# Minibinder design against a bacterial HTH marR-type domain-containing protein

Target sequence: MGSIRRLVRAVSLDSAKMSRQFSLTAPQSGVLRSLASNGPISSAQLSRELYVTPSNITGIIDRLEKKGLVQRVRKEGDRRVALIMLTQAGEQLSSQLPDPIEIKLISALSDLESKKIADLRGALKLMLRLVDAQEIEDDPLH

Starting binder: SRYMLAHLKYIYHLYSALLMVLKVELMRLEEALKKTKDGKKAKKIEKQIAKKKKEIDKANKGHEKKLEEIEELKKEMAAASQ

Here is the predicted structure of the unmutated complex.
Amino acid sequence: MGSIRRLVRAVSLDSAKMSRQFSLTAPQSGVLRSLASNGPISSAQLSRELYVTPSNITGIIDRLEKKGLVQRVRKEGDRRVALIMLTQAGEQLSSQLPDPIEIKLISALSDLESKKIADLRGALKLMLRLVDAQEIEDDPLH
Amino acid sequence: SRYMLAHLKYIYHLYSALLMVLKVELMRLEEALKKTKDGKKAKKIEKQIAKKKKEIDKANKGHEKKLEEIEELKKEMAAASQ
């Protein structure tokens, strides 16, 4: 239980900082950091690096493109894969981002035994079922 | 209200925490797949990876929905204070 509280608190503090200072969600900042380090790269590469599904990464990229922070680029004659890269605005913003809390938290979680990780997953799912109306059926009669 | 906003943010952060845990589990499965030479064992791990990716997708959808609800509530609160 103490591990869950520390994890949620760390995530919430980082999320508040990203939203307040940069108008970014955590997934959005993750994409910007990956592109700053490894871009230009494909959405498939981003999906693999960030461990998100292709459907989710597309939505994140669309939001960042709408914000003017990333762009899709295609080489002439290469219609198979669009590459994603930072715009100049995206490069400037990503250079201002603090060190990624996600890397520190994932590293700490990666040091835990598989049973402890599974226990954390189960506890978090249970907490969501108890407090999130969409996870708990709102009204089975409707 | 201010209480409802805090509640939605708490749920949002629970989803964030769950996603990090699920990502660690996915990373471990993917590493196990790289080390596996047995075709039957590799297929079993691939099925586990597919299940984990579905769990991540579901959690991402809940996470995104809470963000939408937070933004809508903030908009309603701003309009009410004018």

All structures and outcomes here were predicted by computation, and none was verified experimentally.

## Binder helix 1 against the target's helices

The first design combined H13D and R28W. In the starting binder, His13 rested on target Ser12, while Arg28 hydrogen-bonded to target Ser114 and the backbone of Ser110 and Leu112. The pair scored above the start and became the incumbent, the base for further mutations. Asp13 touched target Val11 and Ser12, hydrogen-bonding to the latter, and Trp28 lay against target Ser110, Ser114 and Ile117. Either the new bond or the indole's packing could have helped.

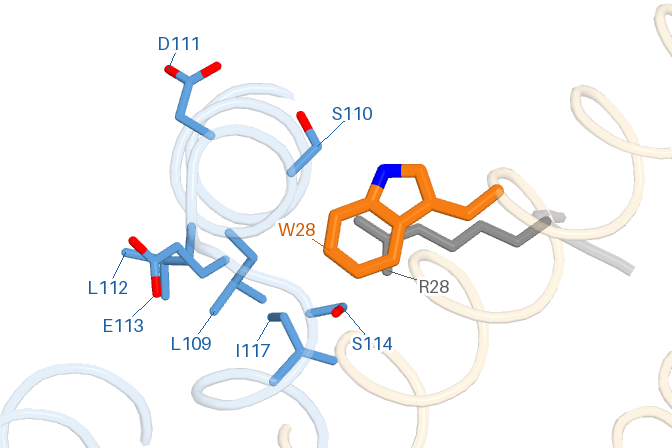
R28W near target Ser110, Ser114 and Ile117, with the old side chain gray, the new one orange and target residues blue. Each close-up shows one of several predicted models, with close polar atoms joined by dashes; the discussion ignores those that don't recur across predictions.

A17L enlarged an alanine that faced target Leu7 and Leu124. Predicted affinity hardly moved, and the incumbent stayed. Leu17 met the same leucines, while a few contacts elsewhere were lost or gained. The site apparently tolerated extra bulk without rewarding it.

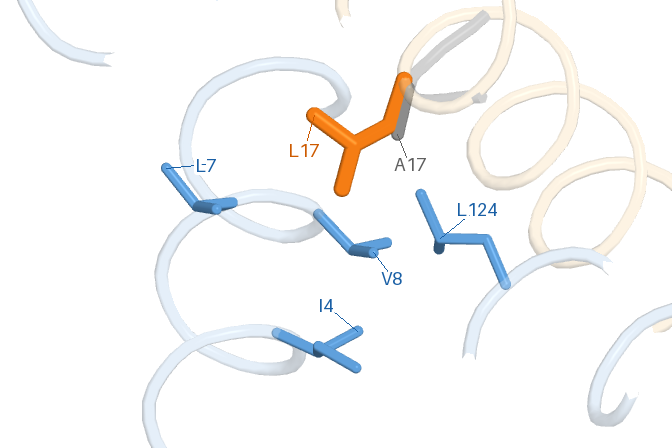
A17L beside target Ile4, Leu7, Val8 and Leu124.

D13Q replaced the aspartate lying against target Val11 and Ser12. The calculation disfavored it, so Asp13 was kept. Gln13 still hydrogen-bonded to target Ser12 but no longer touched Val11, and binder Leu14 lost target Val8. A hydrogen bond alone seemed insufficient: aspartate's shorter reach or its charge probably mattered too.

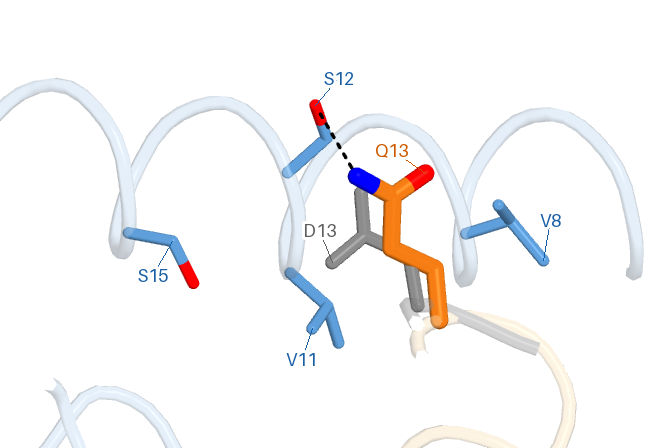
D13Q with target Val8, Val11, Ser12 and Ser15.

K23V and E25Y changed two charged binder residues. Lys23 had touched target Tyr51 and formed a salt bridge with Glu102; Glu25 had touched target Ile117 and paired with Arg121. Predicted affinity fell sharply, and both mutations were dropped. In a shifted pose, Val23 retained target Tyr51, and Tyr25 contacted target Ile117, Leu120 and Arg121, hydrogen-bonding to the arginine. The added packing probably could not replace the salt bridges, though neither mutation was tested alone.

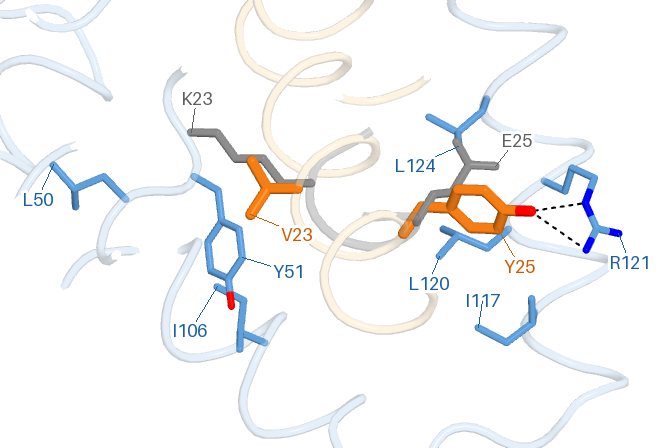
K23V and E25Y near target Tyr51, Ile117 and Arg121, with the old binder laid onto the new pose.

## Binder position 64 and the helix 1 face

The next design paired K23R with E64L. Binder Lys23 held its salt bridge to target Glu102, and Glu64, on helix 2, hydrogen-bonded to target Thr53 and Asn56. The result scored level with the incumbent and was not adopted. Arg23 bonded to the backbone of target Leu50 instead, and Leu64 settled against target Pro27, Asn56 and Ile60. New packing may have offset the lost polar interactions.

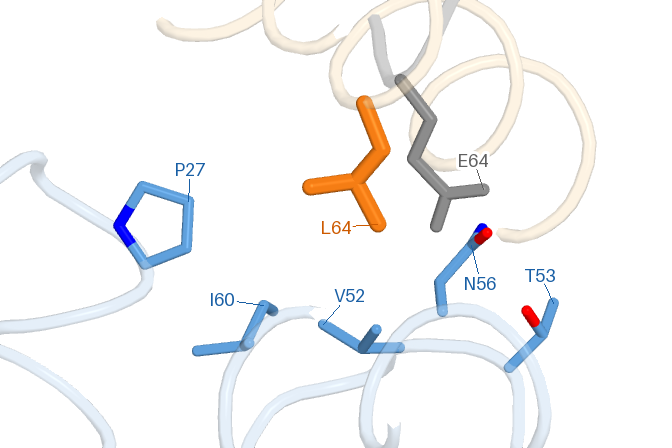
E64L among target Pro27, Thr53, Asn56 and Ile60.

A17S added a hydroxyl to the alanine beside target Leu7 and Leu124. The predicted effect was neutral, and Ala17 remained. Serine kept both contacts, suggesting that a small polar group was tolerable in this hydrophobic spot.

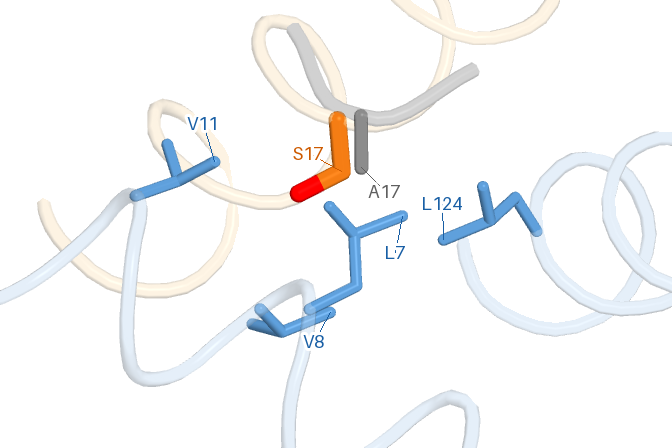
A17S beside target Leu7, Val8, Val11 and Leu124.

H7L and E64R replaced the histidine touching target Val131 and the glutamate bonded to target Thr53 and Asn56. This design came out neither ahead nor behind in the prediction, leaving the incumbent in place. Leu7 had no stable partner, while Arg64 lay against target Tyr51 and Val52. Either the original contacts contributed little, or gains and losses cancelled.

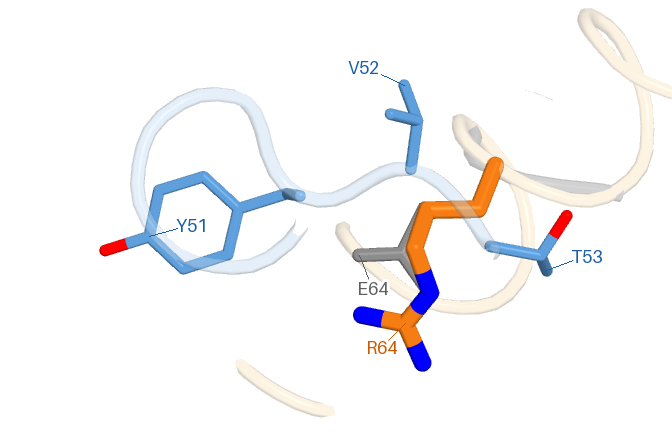
E64R near target Tyr51, Val52 and Thr53, with the old binder superimposed on the new pose.

Y15D and A17N came together in helix 1. Tyr15 had leaned on target Leu128 and hydrogen-bonded to Asp132, while Ala17 faced target Leu7 and Leu124. The design scored far below the incumbent and was discarded. The binder could not be placed reliably, so no new contacts could be read. Plausibly, Asp15 gave up aromatic packing and repelled target Asp132, although placing the Asn17 amide among leucines may also have hurt.

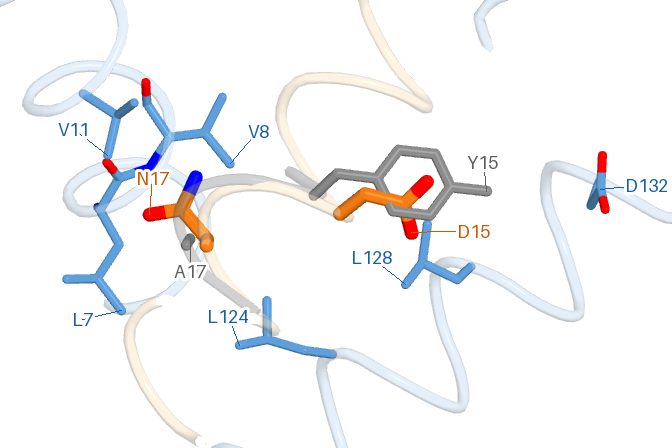
Y15D and A17N with target Leu7, Leu124, Leu128 and Asp132.

## Around target Tyr51 and Arg121

D57M and N60S both lay in helix 2. Asp57 had no consistent target contact, whereas Asn60 touched target Tyr51 and hydrogen-bonded to its backbone. Predicted affinity rose, and this design became the incumbent. Met57 now rested on target Tyr51, Ser60 preserved the backbone bond, and binder Lys61 reached target Thr53. Methionine packs well against aromatic rings, a likely source of the gain, but the two mutations were not separated.

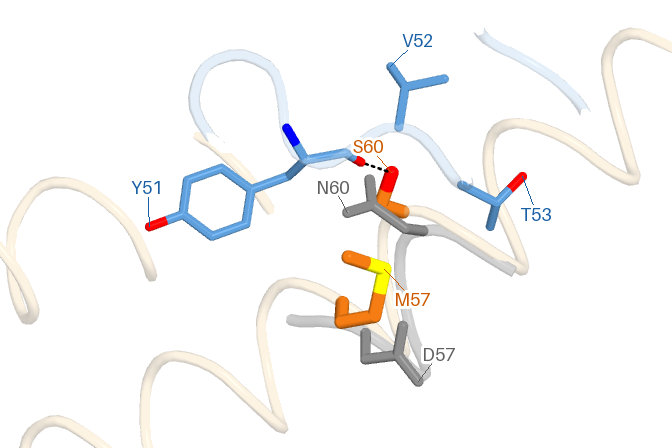
D57M and N60S beside target Tyr51, Val52 and Thr53.

V21L enlarged a helix 1 valine touching target Arg121, and K66R exchanged a helix 2 lysine paired with target Asp132. The predicted effect was negative, so neither was kept. Arg66 maintained the salt bridge, and Leu21 reached target Leu7, Ile117, Leu120, Arg121 and Leu124. However, binder Asp13 lost target Val11, and binder Val24 lost target Ser110. The larger leucine may have disturbed the seating of helix 1, though a cost from Arg66 could not be excluded.

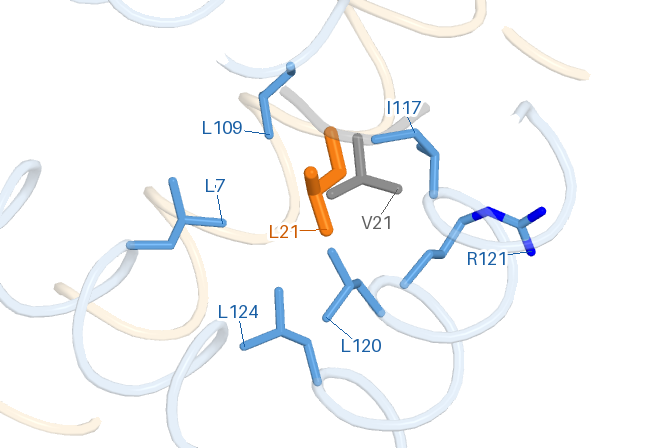
V21L among target Leu7, Ile117, Leu120, Arg121 and Leu124.

## The patches at target Ile60 and Ile117

E64M, made alone, removed the glutamate that touched target Val52 and hydrogen-bonded to Thr53 and Asn56. It came out ahead in the prediction and was carried forward. Met64 nestled against target Pro27, Asn56 and Ile60, suggesting that nonpolar packing was worth more here than the hydrogen bonds. Leucine had reached the same residues without a net gain, perhaps because of its branched shape, the accompanying K23R or the different background.

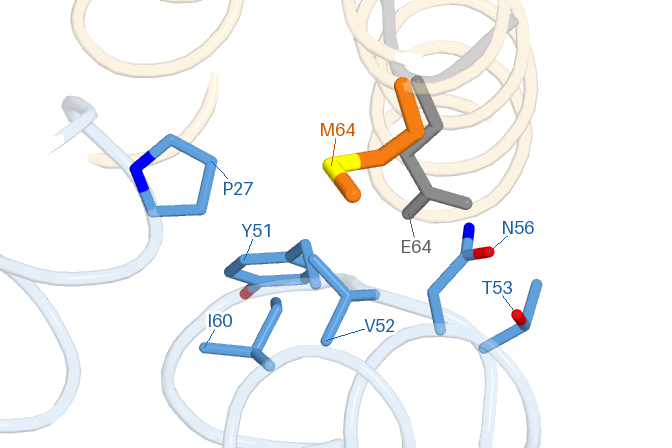
E64M with target Pro27, Val52, Thr53, Asn56 and Ile60.

W28D put a small acid in place of the tryptophan covering target Ser110, Ser114 and Ile117. The calculation had no real preference, and Trp28 stayed. Asp28 only grazed target Ile117, so the indole's packing appeared dispensable. By inference, the first design's gain may have owed more to H13D.

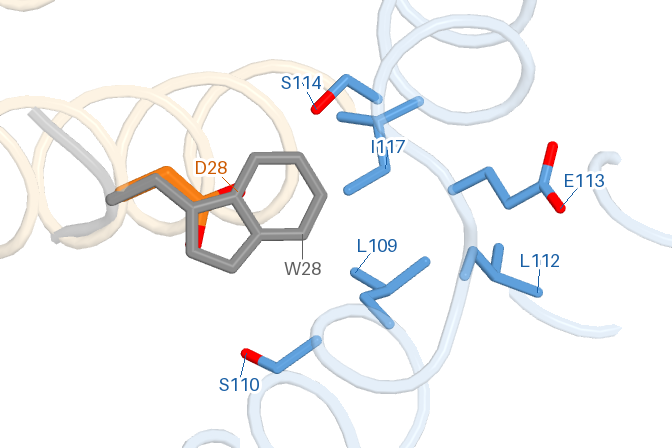
W28D near target Ser110, Ser114 and Ile117.

M64A trimmed the methionine contacting target Pro27, Asn56 and Ile60. Predicted affinity fell, and Met64 was retained. Ala64 reached only target Asn56, supporting the idea that this position benefited from a side chain long enough to meet the proline and isoleucine.

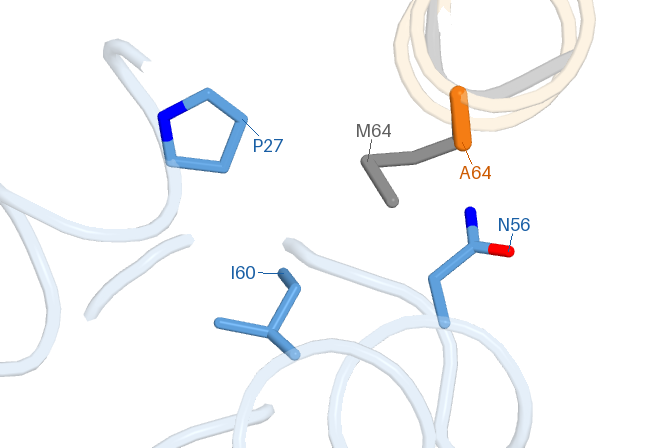
M64A facing target Pro27, Asn56 and Ile60.

## Nonpolar and aromatic positions along helix 1

V24F introduced a ring where valine touched target Ile106, Leu109 and Ser110. It scored about the same as the incumbent and was set aside. Phe24 kept those partners and added target Ile117, but binder Asp13 and Met20 both lost target Val11. The local gain may have been paid for farther along the helix.

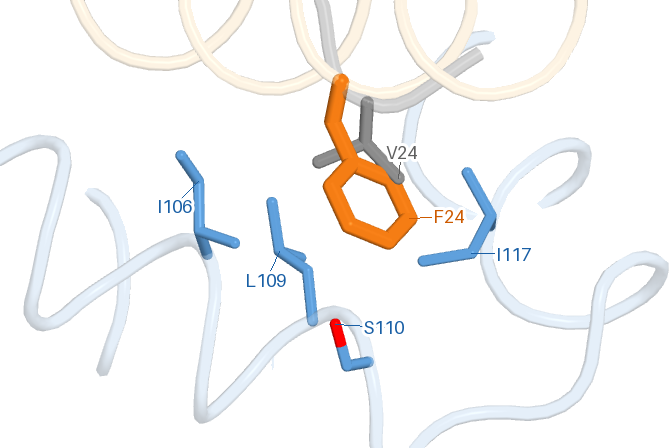
V24F against target Ile106, Leu109, Ser110 and Ile117.

Y10M replaced a tyrosine that only brushed target Val8 and Met127. Predicted affinity was essentially unchanged, so Tyr10 remained. Met10 found target Val131, while binder Asp13 and Met20 again lost target Val11, apparently another even trade.

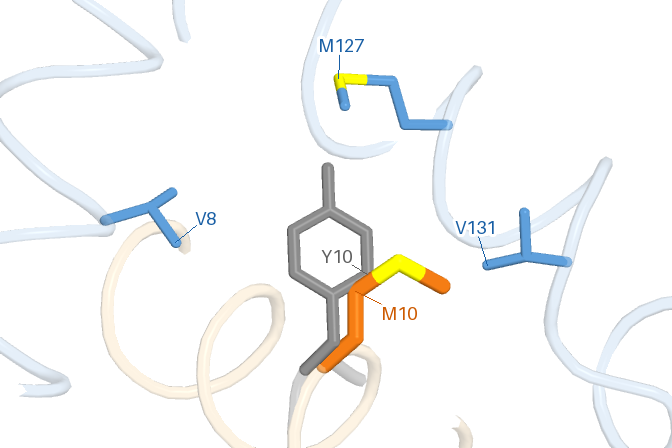
Y10M near target Val8, Met127 and Val131.

Y12F and L18V were made together. Tyr12 had skimmed target Ser15, Ala26 and Pro27, whereas Leu18 sat among target Arg121, Leu124, Lys125 and Leu128. The pair was disfavored by the calculation, and the incumbent stood. Phe12 remained marginal, near target Pro27, and Val18 kept only target Leu124. Shortening the leucine was the likelier cause, although it was not tested separately.

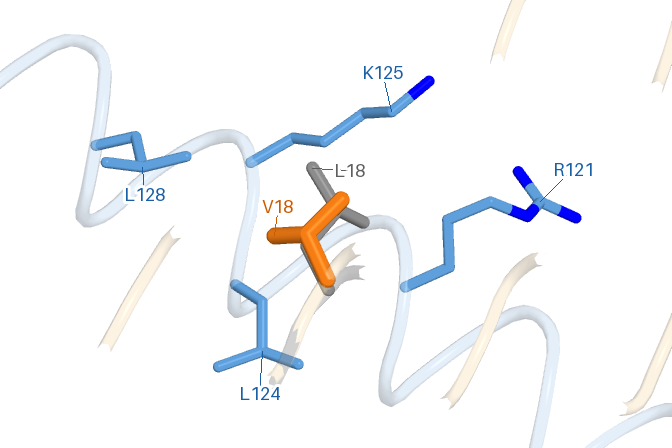
L18V among target Arg121, Leu124, Lys125 and Leu128.

## The whole interface

The best design carried H13D, R28W, D57M, N60S and E64M. It scored far above the start, with a confidently predicted interface.

Final binder: SRYMLAHLKYIYDLYSALLMVLKVELMWLEEALKKTKDGKKAKKIEKQIAKKKKEIMKASKGHMKKLEEIEELKKEMAAASQ

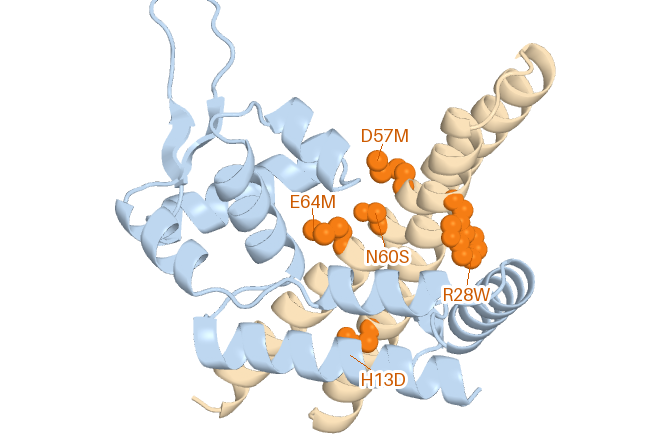
The final complex, with the target pale blue, the binder pale orange and side chains that differ from the start as orange spheres.

The predictions favored a largely hydrophobic helix 1 face, with binder Ile11, Leu14, Tyr15, Leu18, Met20 and Val24 covering the target's helices. Around it, they favored a short acid at binder position 13 for target Val11 and Ser12. The best design also kept salt bridges from binder Glu25, Glu55 and Lys66 to target Arg121, Lys125 and Asp132, respectively. On helix 2, the preference was for a long, flexible nonpolar residue at 64 to reach target Pro27 and Ile60, and for Met57 together with Ser60 at target Tyr51.

Binder positions 10, 17, 24 and 28 accepted the single substitutions tried without predicted benefit. The calculations argued against glutamine at 13 and alanine at 64. Less certainly, because the mutations came in pairs, they also argued against an acid at 15, a shorter side chain at 18, a bulkier one at 21, and removing the charges at both 23 and 25.